Mutating a nanobody against a DUF3024 domain-containing protein

The target is a DUF3024 domain-containing protein from Flavilitoribacter nigricans.

Target sequence: MLEKVAQIFKLQHRNQHLYVMEEKQALAKARYYAMEYVEENRPPLHLRDKVDLGFSLDNRELRIFEIRPVYNDPEIKIESDVARAKYIKSRDIWKVYWKRANGNWEPYRPGGDSEVDDITEFFSLLDEDKYGAFWG

Starting nanobody sequence: QVQLQESGGGLVQAGGSLRLSCAASGSRARIYAFGWYRQAPGKEREQVAGIRSDGSTYYADSVKGRFTISRDNDTVYLQMNSLKPEDTAVYYCAANKGPFRLGPDEFAYWGQGTQVTVSS

The predicted pose of the binder on its target:
Amino acid sequence: MLEKVAQIFKLQHRNQHLYVMEEKQALAKARYYAMEYVEENRPPLHLRDKVDLGFSLDNRELRIFEIRPVYNDPEIKIESDVARAKYIKSRDIWKVYWKRANGNWEPYRPGGDSEVDDITEFFSLLDEDKYGAFWG
Amino acid sequence: QVQLQESGGGLVQAGGSLRLSCAASGSRARIYAFGWYRQAPGKEREQVAGIRSDGSTYYADSVKGRFTISRDNDTVYLQMNSLKPEDTAVYYCAANKGPFRLGPDEFAYWGQGTQVTVSS
């Protein structure tokens, strides 16, 4: 009884460690490719006061956004969200969202499925932008 | 970034036609807008045509009915018919791509231009 319970605890601990390692790898990859995406795709330098590109990665959620000045104060910048990828820890996948004109997030389903196994697929969807959902 | 390369310019008699082409390269992101601009000596650059990803088009009044903009993926065309000496100018291709958006009259990327000369 005690030996069987100890084996169950050891197995459960090992599974949690694997999830933590998978998550760490997925988030590190997401940060790397998001940095690369922003640097590769930022507008020309002379336009960056009007619009720029940024990302954040918090709480297992990658956001891609434009950076724009507020209407009546060019010194204040705001983030205008465009795309989101949420990491699903239990499945080691990313769920992809786009922002509608009404401000609501919707799952992005170009082929009926809003999931990608690898974050690089998310950036490929942004590049393709098949329906103009992200950039118009 | 995006590189734009124009072609198809040259010398043509009044009443003739030319077709300009502009190929965009250097980015995987989709190009959501193209424009054609022209600048004659001593004049300000003006937009003559534009096309967006939804297929909507714009034409300057001076070229309506004579010029047609079209696109095929990352290549934009300007068919110029019934050319007049007043159409003589350097023609520039302009484009916008994701992952940022600009207003309808603003373009981030520009070609080097191609000369169009219409003789009387």
């Amino acid at each position: 009884m005690l030996e069987k319970v100890a084996q169950i605890f050891k197995l459960q601990h090992r599974n949690q460690h694997l999830y933590v390692m998978e998550e760490k790898q997925a988030l590190a990859k997401a940060r790397y490719y998001a940095m690369e995406y922003v640097e590769e795709n930022r507008p020309p330098l002379h336009l960056r006061d009007k619009v720029d590109l940024g990302f954040s990665l918090d709480n297992r959620e990658l956001r891609i956004f434009e950076i724009r000045p507020v209407y009546n104060d060019p010194e204040i910048k705001i983030e205008s969200d465009v795309a989101r990828a949420k990491y699903i820890k239990s499945r080691d996948i990313w769920k992809v969202y786009w922002k509608r004109a009404n401000g609501n997030w919707e799952p992005y389903r170009p082929g009926g499925d809003s999931e990608v196994d690898d974050i690089t697929e998310f950036f490929s969807l942004l590049d393709e932008d098949k329906y103009g959902a992200f950039w118009g | 970034q995006v590189q734009l390369q124009e072609s198809g310019g040259g010398l043509v008699q009044a009443g003739g036609s030319l077709r300009l082409s502009c190929a965009a390269s250097g980015s995987r992101a989709r190009i959501y807008a193209f424009g054609w601009y022209r600048q004659a000596p001593g004049k300000e650059r003006e937009q003559v045509a534009g096309i967006r990803s939804d297929g909507s088009t714009y034409y300057a009044d001076s070229v309506k009915g004579r010029f047609t903009i079209s696109r095929d993926n990352d290549t934009v065309y300007l068919q110029m018919n019934s050319l007049k000496p007043e159409d003589t100018a350097v023609y520039y291709c302009a484009a916008n791509k994701g992952p940022f958006r600009l207003g309808p009259d603003e373009f981030a990327y520009w070609g080097q231009g191609t000369q169009v000369t219409v003789s009387s």

All structures and binding outcomes described here are computed predictions, not measurements.

Round 1 makes three mutations in the nanobody: Y32F in CDR1, S53Y in CDR2 and A108I in CDR3. Y32 grazes target W135 and G136, S53 hydrogen bonds to the backbone of target G136, and A108 rests against target P44. The set is predicted to destabilize the complex severely. No reliable binding geometry emerges, so one can only suspect that the bulkier tyrosine or isoleucine fits poorly. The starting design remains the parent sequence, the one that the next mutations are made on.

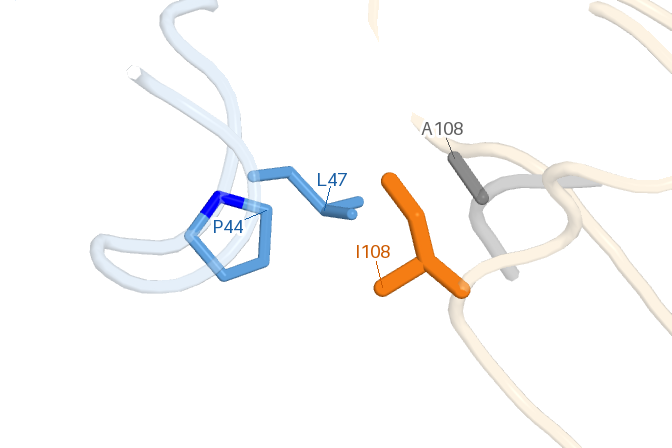
A108I near target P44 and L47, with the old side chain in gray, the new one in orange and target residues in blue. Here and below, any dashes link polar atoms that lie close in one sampled model; the discussion ignores those that don't recur across predictions.

Round 2 changes CDR3 with G98A, F100W and Y109F. G98 lightly brushes target W135, F100 lies against target P43 and V51, and Y109 leans on target P44. This variant is predicted to bind more weakly and is dropped. Its position on the target is uncertain. Tryptophan may be too large for the P43 and V51 patch, but the other mutations could equally be responsible.

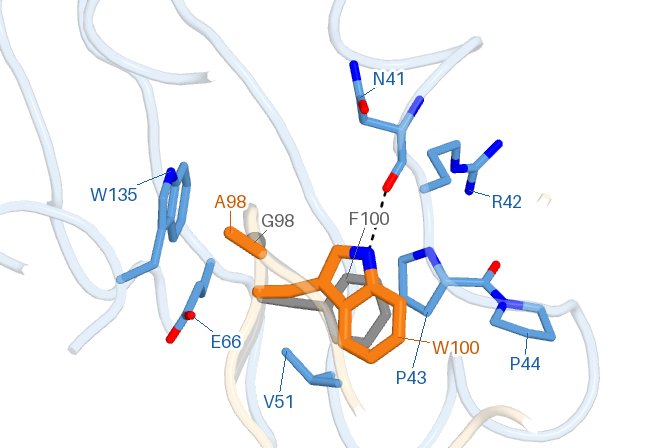
F100W and G98A, with target N41, P43, P44, V51 and W135.

Round 3 pairs K97Q with P99W, both in CDR3. K97 hydrogen bonds to target N41, while P99 nestles among target Y37, N41, L53 and W135. The pair is expected to hurt badly, and the nanobody cannot be placed with confidence. A large indole plausibly overfills the space that proline occupies, while glutamine removes a positive charge near target E40.

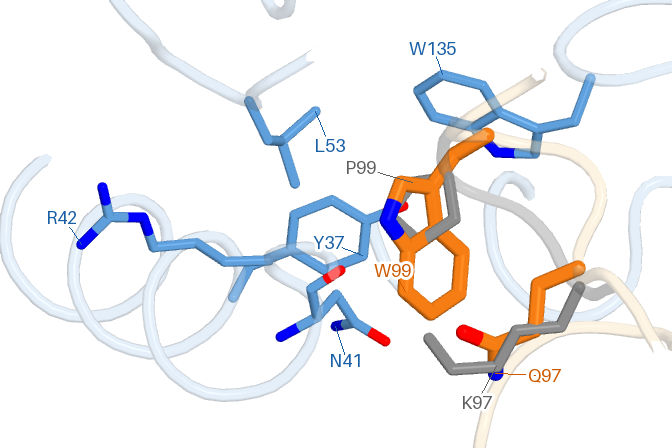
P99W and K97Q laid onto the parent's pose, with target Y37, N41, L53 and W135.

Round 4 combines S27A and R30H in CDR1 with A108L. S27 just reaches target N41, and A108 contacts target P44. R30 makes a backbone-to-backbone hydrogen bond with target D127 and also bonds to the backbone of target D129 and G136. The combination is predicted to impair binding. There is no dependable structure to inspect, though histidine may lack arginine's reach and leucine may crowd the target proline.

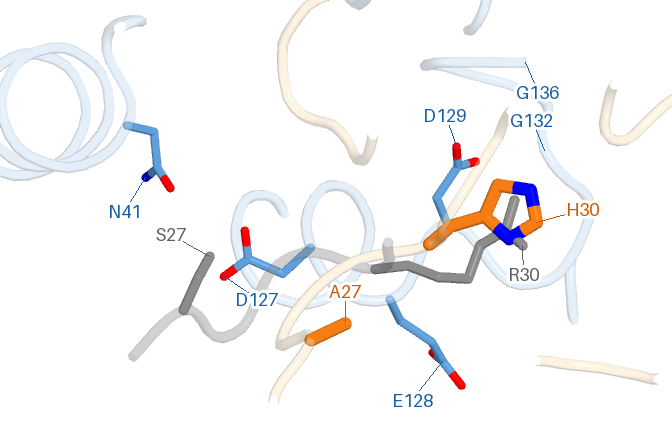
R30H and S27A, with target N41, D127, E128, D129 and G136.

Round 5 tests F100R alone, replacing the ring that covers target P43 and V51. The mutation is predicted to destabilize the complex, and the binding mode becomes uncertain. Here the effect belongs to one position. Proline and valine offer a nonpolar surface, which probably suits an aromatic ring better than a flexible, charged side chain.

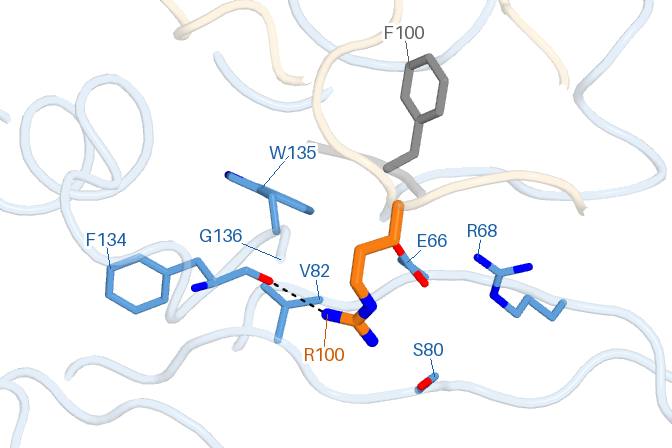
F100R, with target E66, R68, F134, W135 and G136.

Round 6 brings R30K, Y32F and K97R. R30 bonds to the target backbone at D127, D129 and G136, Y32 skims target W135 and G136, and K97 bonds to target N41. Although each swap is conservative, the variant is predicted to bind more weakly, without a trustworthy placement. Preserving charge is not enough in this combination, perhaps because lysine and arginine differ in reach and hydrogen bond geometry.

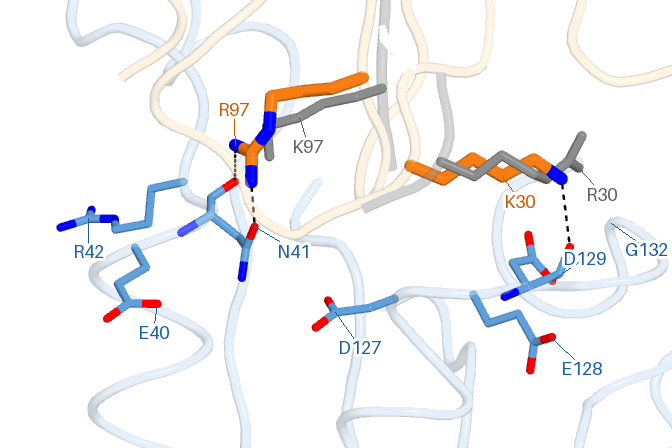
R30K and K97R, with target E40, N41, D127, E128 and D129.

Round 7, still working from the starting design, introduces G98I and P99N. G98 hardly meets target W135, whereas P99 sits among target Y37, N41, L53 and W135. Together they are predicted to improve binding, and both enter the parent sequence.

I98 now presses against target D129 and W135, and N99 hydrogen bonds to target Y37 while staying against N41 and W135. Elsewhere, binder A29 meets target D127 and binder K97 bonds to the backbone of target E40. The backbone of target G136 gains a bond from binder R101 and loses the one from R30. Isoleucine may fill space that glycine leaves empty, but neither mutation is tested alone.

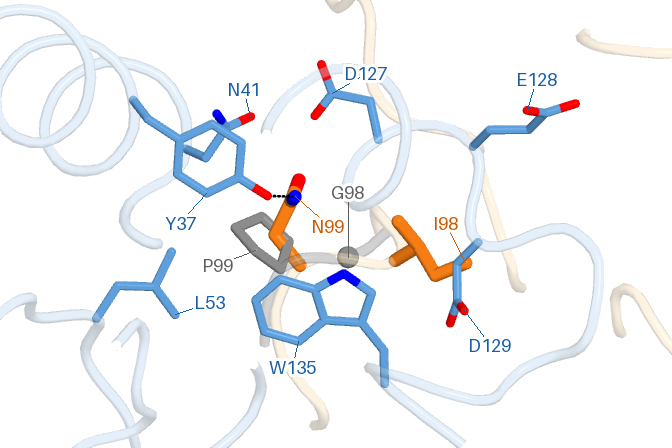
P99N and G98I, with target Y37, N41, L53, D129 and W135.

Round 8 applies F34M in CDR1 with F100Y and F107Y in CDR3. Of the old residues, only F100 touches the target steadily, at P43 and V51. The set is expected to hurt and is not kept. Y100 retains those contacts, M34 makes no steady ones, Y107 grazes target L47, and binder E106 gains packing against target K50. These contacts do not explain the loss, which might arise within the nanobody itself.

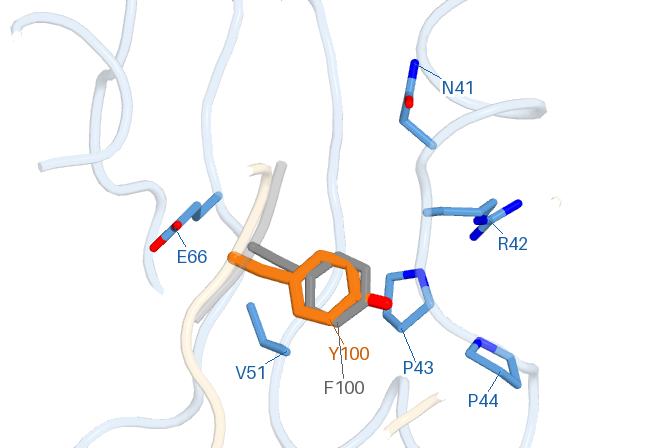
F100Y, with target R42, P43, P44 and V51.

Round 9 makes K97D and R101L in CDR3. K97 bonds to target N41 and the E40 backbone. R101 has a backbone hydrogen bond to target R68, bonds to the backbone of target W135 and G136, and lies against that tryptophan. The pair is predicted to impair binding greatly, leaving no credible docked arrangement. Aspartate would bring negative charge near target E40, and leucine's side chain cannot donate hydrogen bonds, so either could be costly.

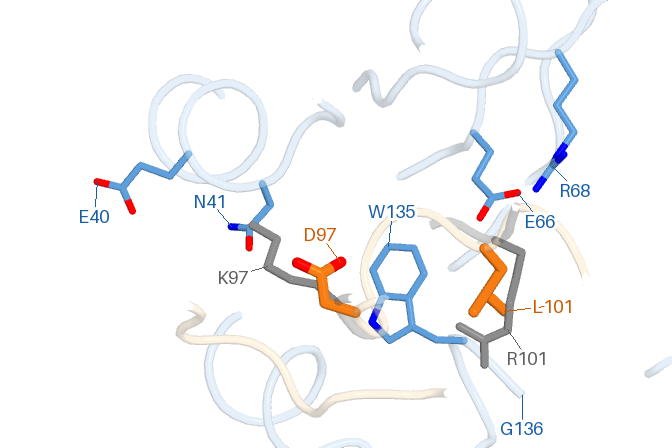
R101L and K97D, with target E40, N41, R68, W135 and G136.

Round 10 tries R30V and Y109R. R30 now bonds to the backbone of target D127 and E128, and Y109 rests on target P44. The variant is predicted to bind more weakly. V30 only brushes target D127, R109 bonds to the backbone of target E40, and the nanobody shifts. Binder K97 trades its bond with target E40 for a salt bridge to D127, and binder N99 loses target Y37 and N41. New packing of binder I98 on target N41, and F100 on target L53, apparently cannot make up for the lost anchors.

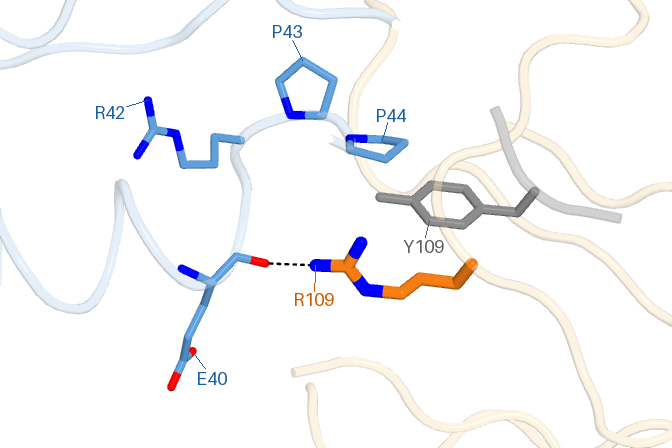
Y109R, with target E40, R42, P43 and P44.

Round 11 joins A29S in CDR1 to N99R. A29 touches target D127, while N99 bonds to target Y37 and contacts N41 and W135. These mutations are predicted to destabilize the complex strongly, and no clear binding mode remains. Read alongside the P99W variant, this suggests limited room at position 99, although both carry a second mutation.

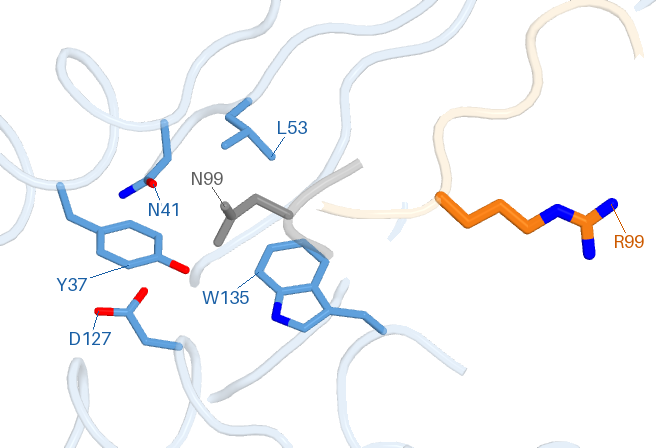
N99R laid onto the parent's pose, with target Y37, N41, L53, D127 and W135.

Round 12 introduces S53D, N99A and F100Y. Binder S53 by now has no stable target contact, N99 bonds to target Y37 and touches N41 and W135, and F100 covers target P43 and V51. The variant is predicted to bind more tightly and becomes the parent sequence.

Binder D53 likewise has no steady partner. A99 keeps only the contact with target N41, Y100 extends its packing to target L53, and framework residue Q1 gains a backbone bond with target E40. The bond to target Y37 thus looks dispensable. A smaller residue at 99 may let the neighboring ring settle better, but F100Y also appears in the weaker round 8 variant and cannot take the credit alone.

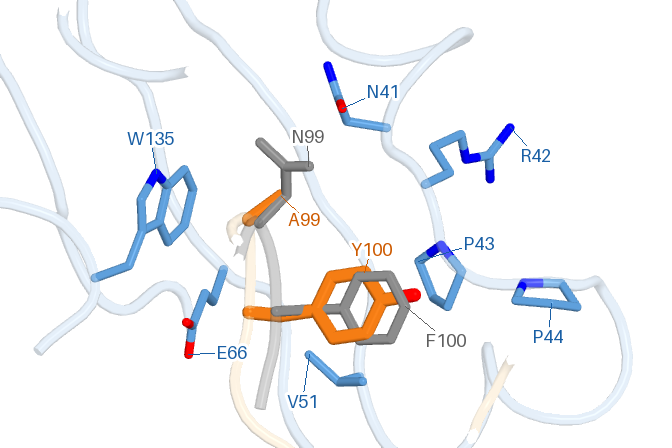
F100Y and N99A, with target N41, R42, P43, V51 and W135.

Round 13 makes the single mutation Y58N in CDR2, where the tyrosine has no persistent contact with the target. It is predicted to stabilize the complex and is carried forward. N58 does not engage the target either, but binder K97 gains a salt bridge with target E40. The effect is presumably indirect, and the contacts do not show how it arises.

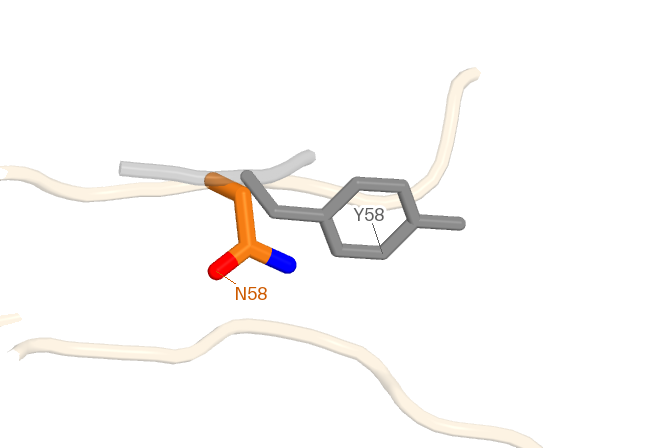
Y58N, with no target residue close enough to be drawn.

Round 14 combines R30A with E106L and Y109E in CDR3. R30 bonds to the target backbone from D127 to D129, E106 forms a salt bridge with target K50, and Y109 leans on target P44. The trio is expected to hurt a great deal, and the modelled placement is unreliable. Stripping side chain hydrogen bonds, an ion pair and aromatic packing at once probably loosens several parts of the interface.

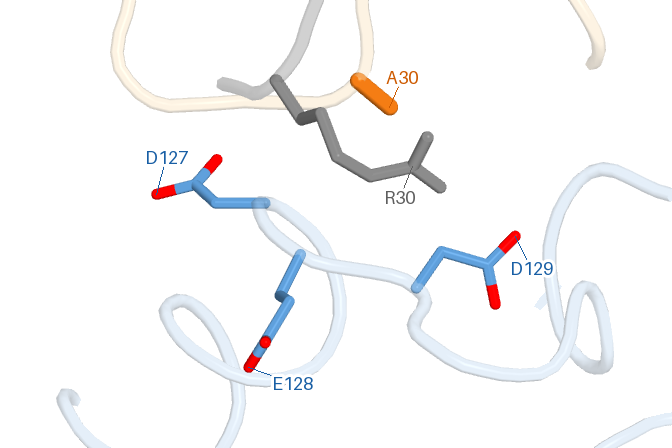
R30A laid onto the parent's pose, with target D127, E128 and D129.

Round 15 tests F107L, at a CDR3 position whose ring makes only glancing contact with target L47. The mutant is predicted to bind far more weakly. L107 has no steady target contact, binder I98 loses its packing against target D127, and binder R101 gains some against target W135. Such modest changes hardly explain so large a loss. The phenylalanine may support the shape of CDR3 from within the nanobody.

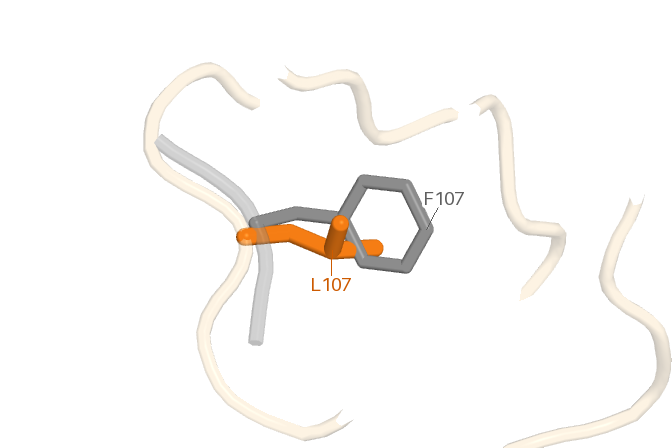
F107L, with no target residue near enough to be shown.

Round 16 brings A29N, E106T and F107M. A29 sits against target D127, E106 pairs with target K50, and F107 skims target L47. The set is predicted to impair binding severely, and no convincing complex results. Losing F107 could be enough, given the previous round, though the missing negative charge at 106 or added bulk at 29 may contribute.

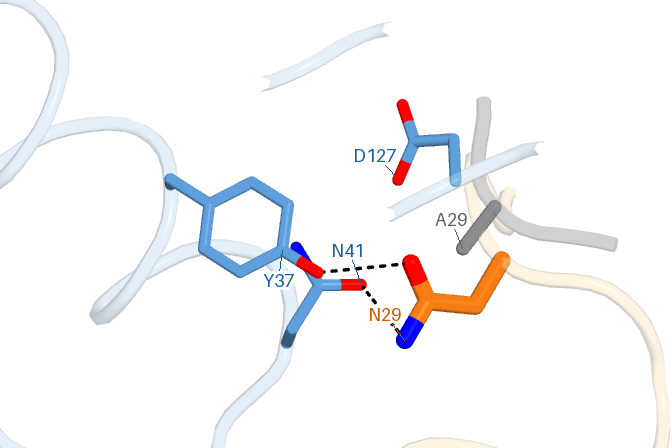
A29N, with target Y37, N41 and D127.

Round 17 pairs I98R with Y100F. I98 lies against target D127 and W135, and Y100 against target R42, P43, V51 and L53. Binding is predicted to stay about the same, so the parent sequence is retained.

R98 forms a salt bridge with target D129, packs against D129 and W135, and makes backbone-mediated hydrogen bonds with W135 and G136. Binder R101 adds contacts with target E66 and W135. However, F100 covers only target P43 and V51, R30 loses its bonds to target E128 and D129, and K97 loses its salt bridge to target E40. The gains and losses appear to cancel.

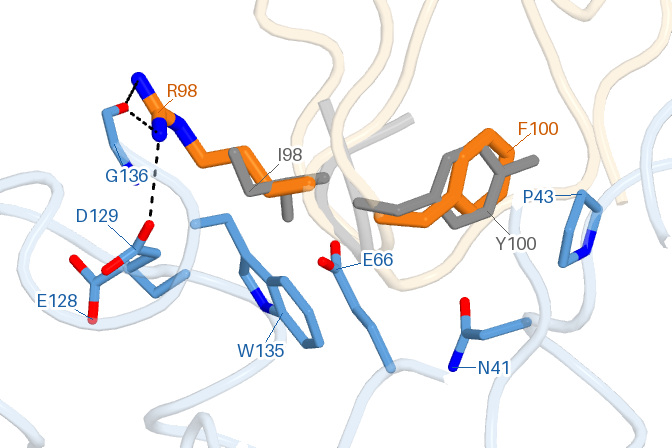
Y100F and I98R, with target P43, E66, D129, W135 and G136.

The best design overall comes from round 13. It carries S53D, Y58N, G98I, P99A and F100Y, has a confidently modelled interface, and is predicted to bind far more tightly than the starting nanobody.

Final sequence: QVQLQESGGGLVQAGGSLRLSCAASGSRARIYAFGWYRQAPGKEREQVAGIRDDGSTNYADSVKGRFTISRDNDTVYLQMNSLKPEDTAVYYCAANKIAYRLGPDEFAYWGQGTQVTVSS

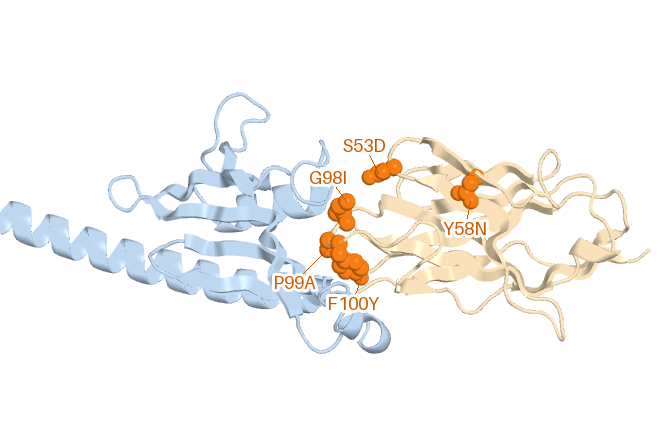
The whole final complex, with the target in pale blue, the binder in pale orange and side chains that differ from the start as orange spheres.

The predictions favor a binder whose CDR3 carries most of the interface. They point to a substantial side chain at 98 against target W135, either isoleucine or possibly arginine, and a small one at 99 beside target N41. Position 100 suits tyrosine or phenylalanine over target P43 and V51, while A108 and Y109 cover target P44.

Around that packing, the predictions favor keeping the binder's charged anchors: R30 on the target backbone from D127 to D129, K97 at target E40 and N41, R101 at target R68, W135 and G136, and E106 opposite target K50. Positions with little direct contact also count, since single mutations favor asparagine over tyrosine at 58 and phenylalanine over leucine at 107.

The clearest things to avoid in the binder are arginine at 100 and leucine at 107. Bulky residues at 99 or 108 and replacements of the charged anchors are also disfavored in the predictions, though that evidence comes only from combined mutations.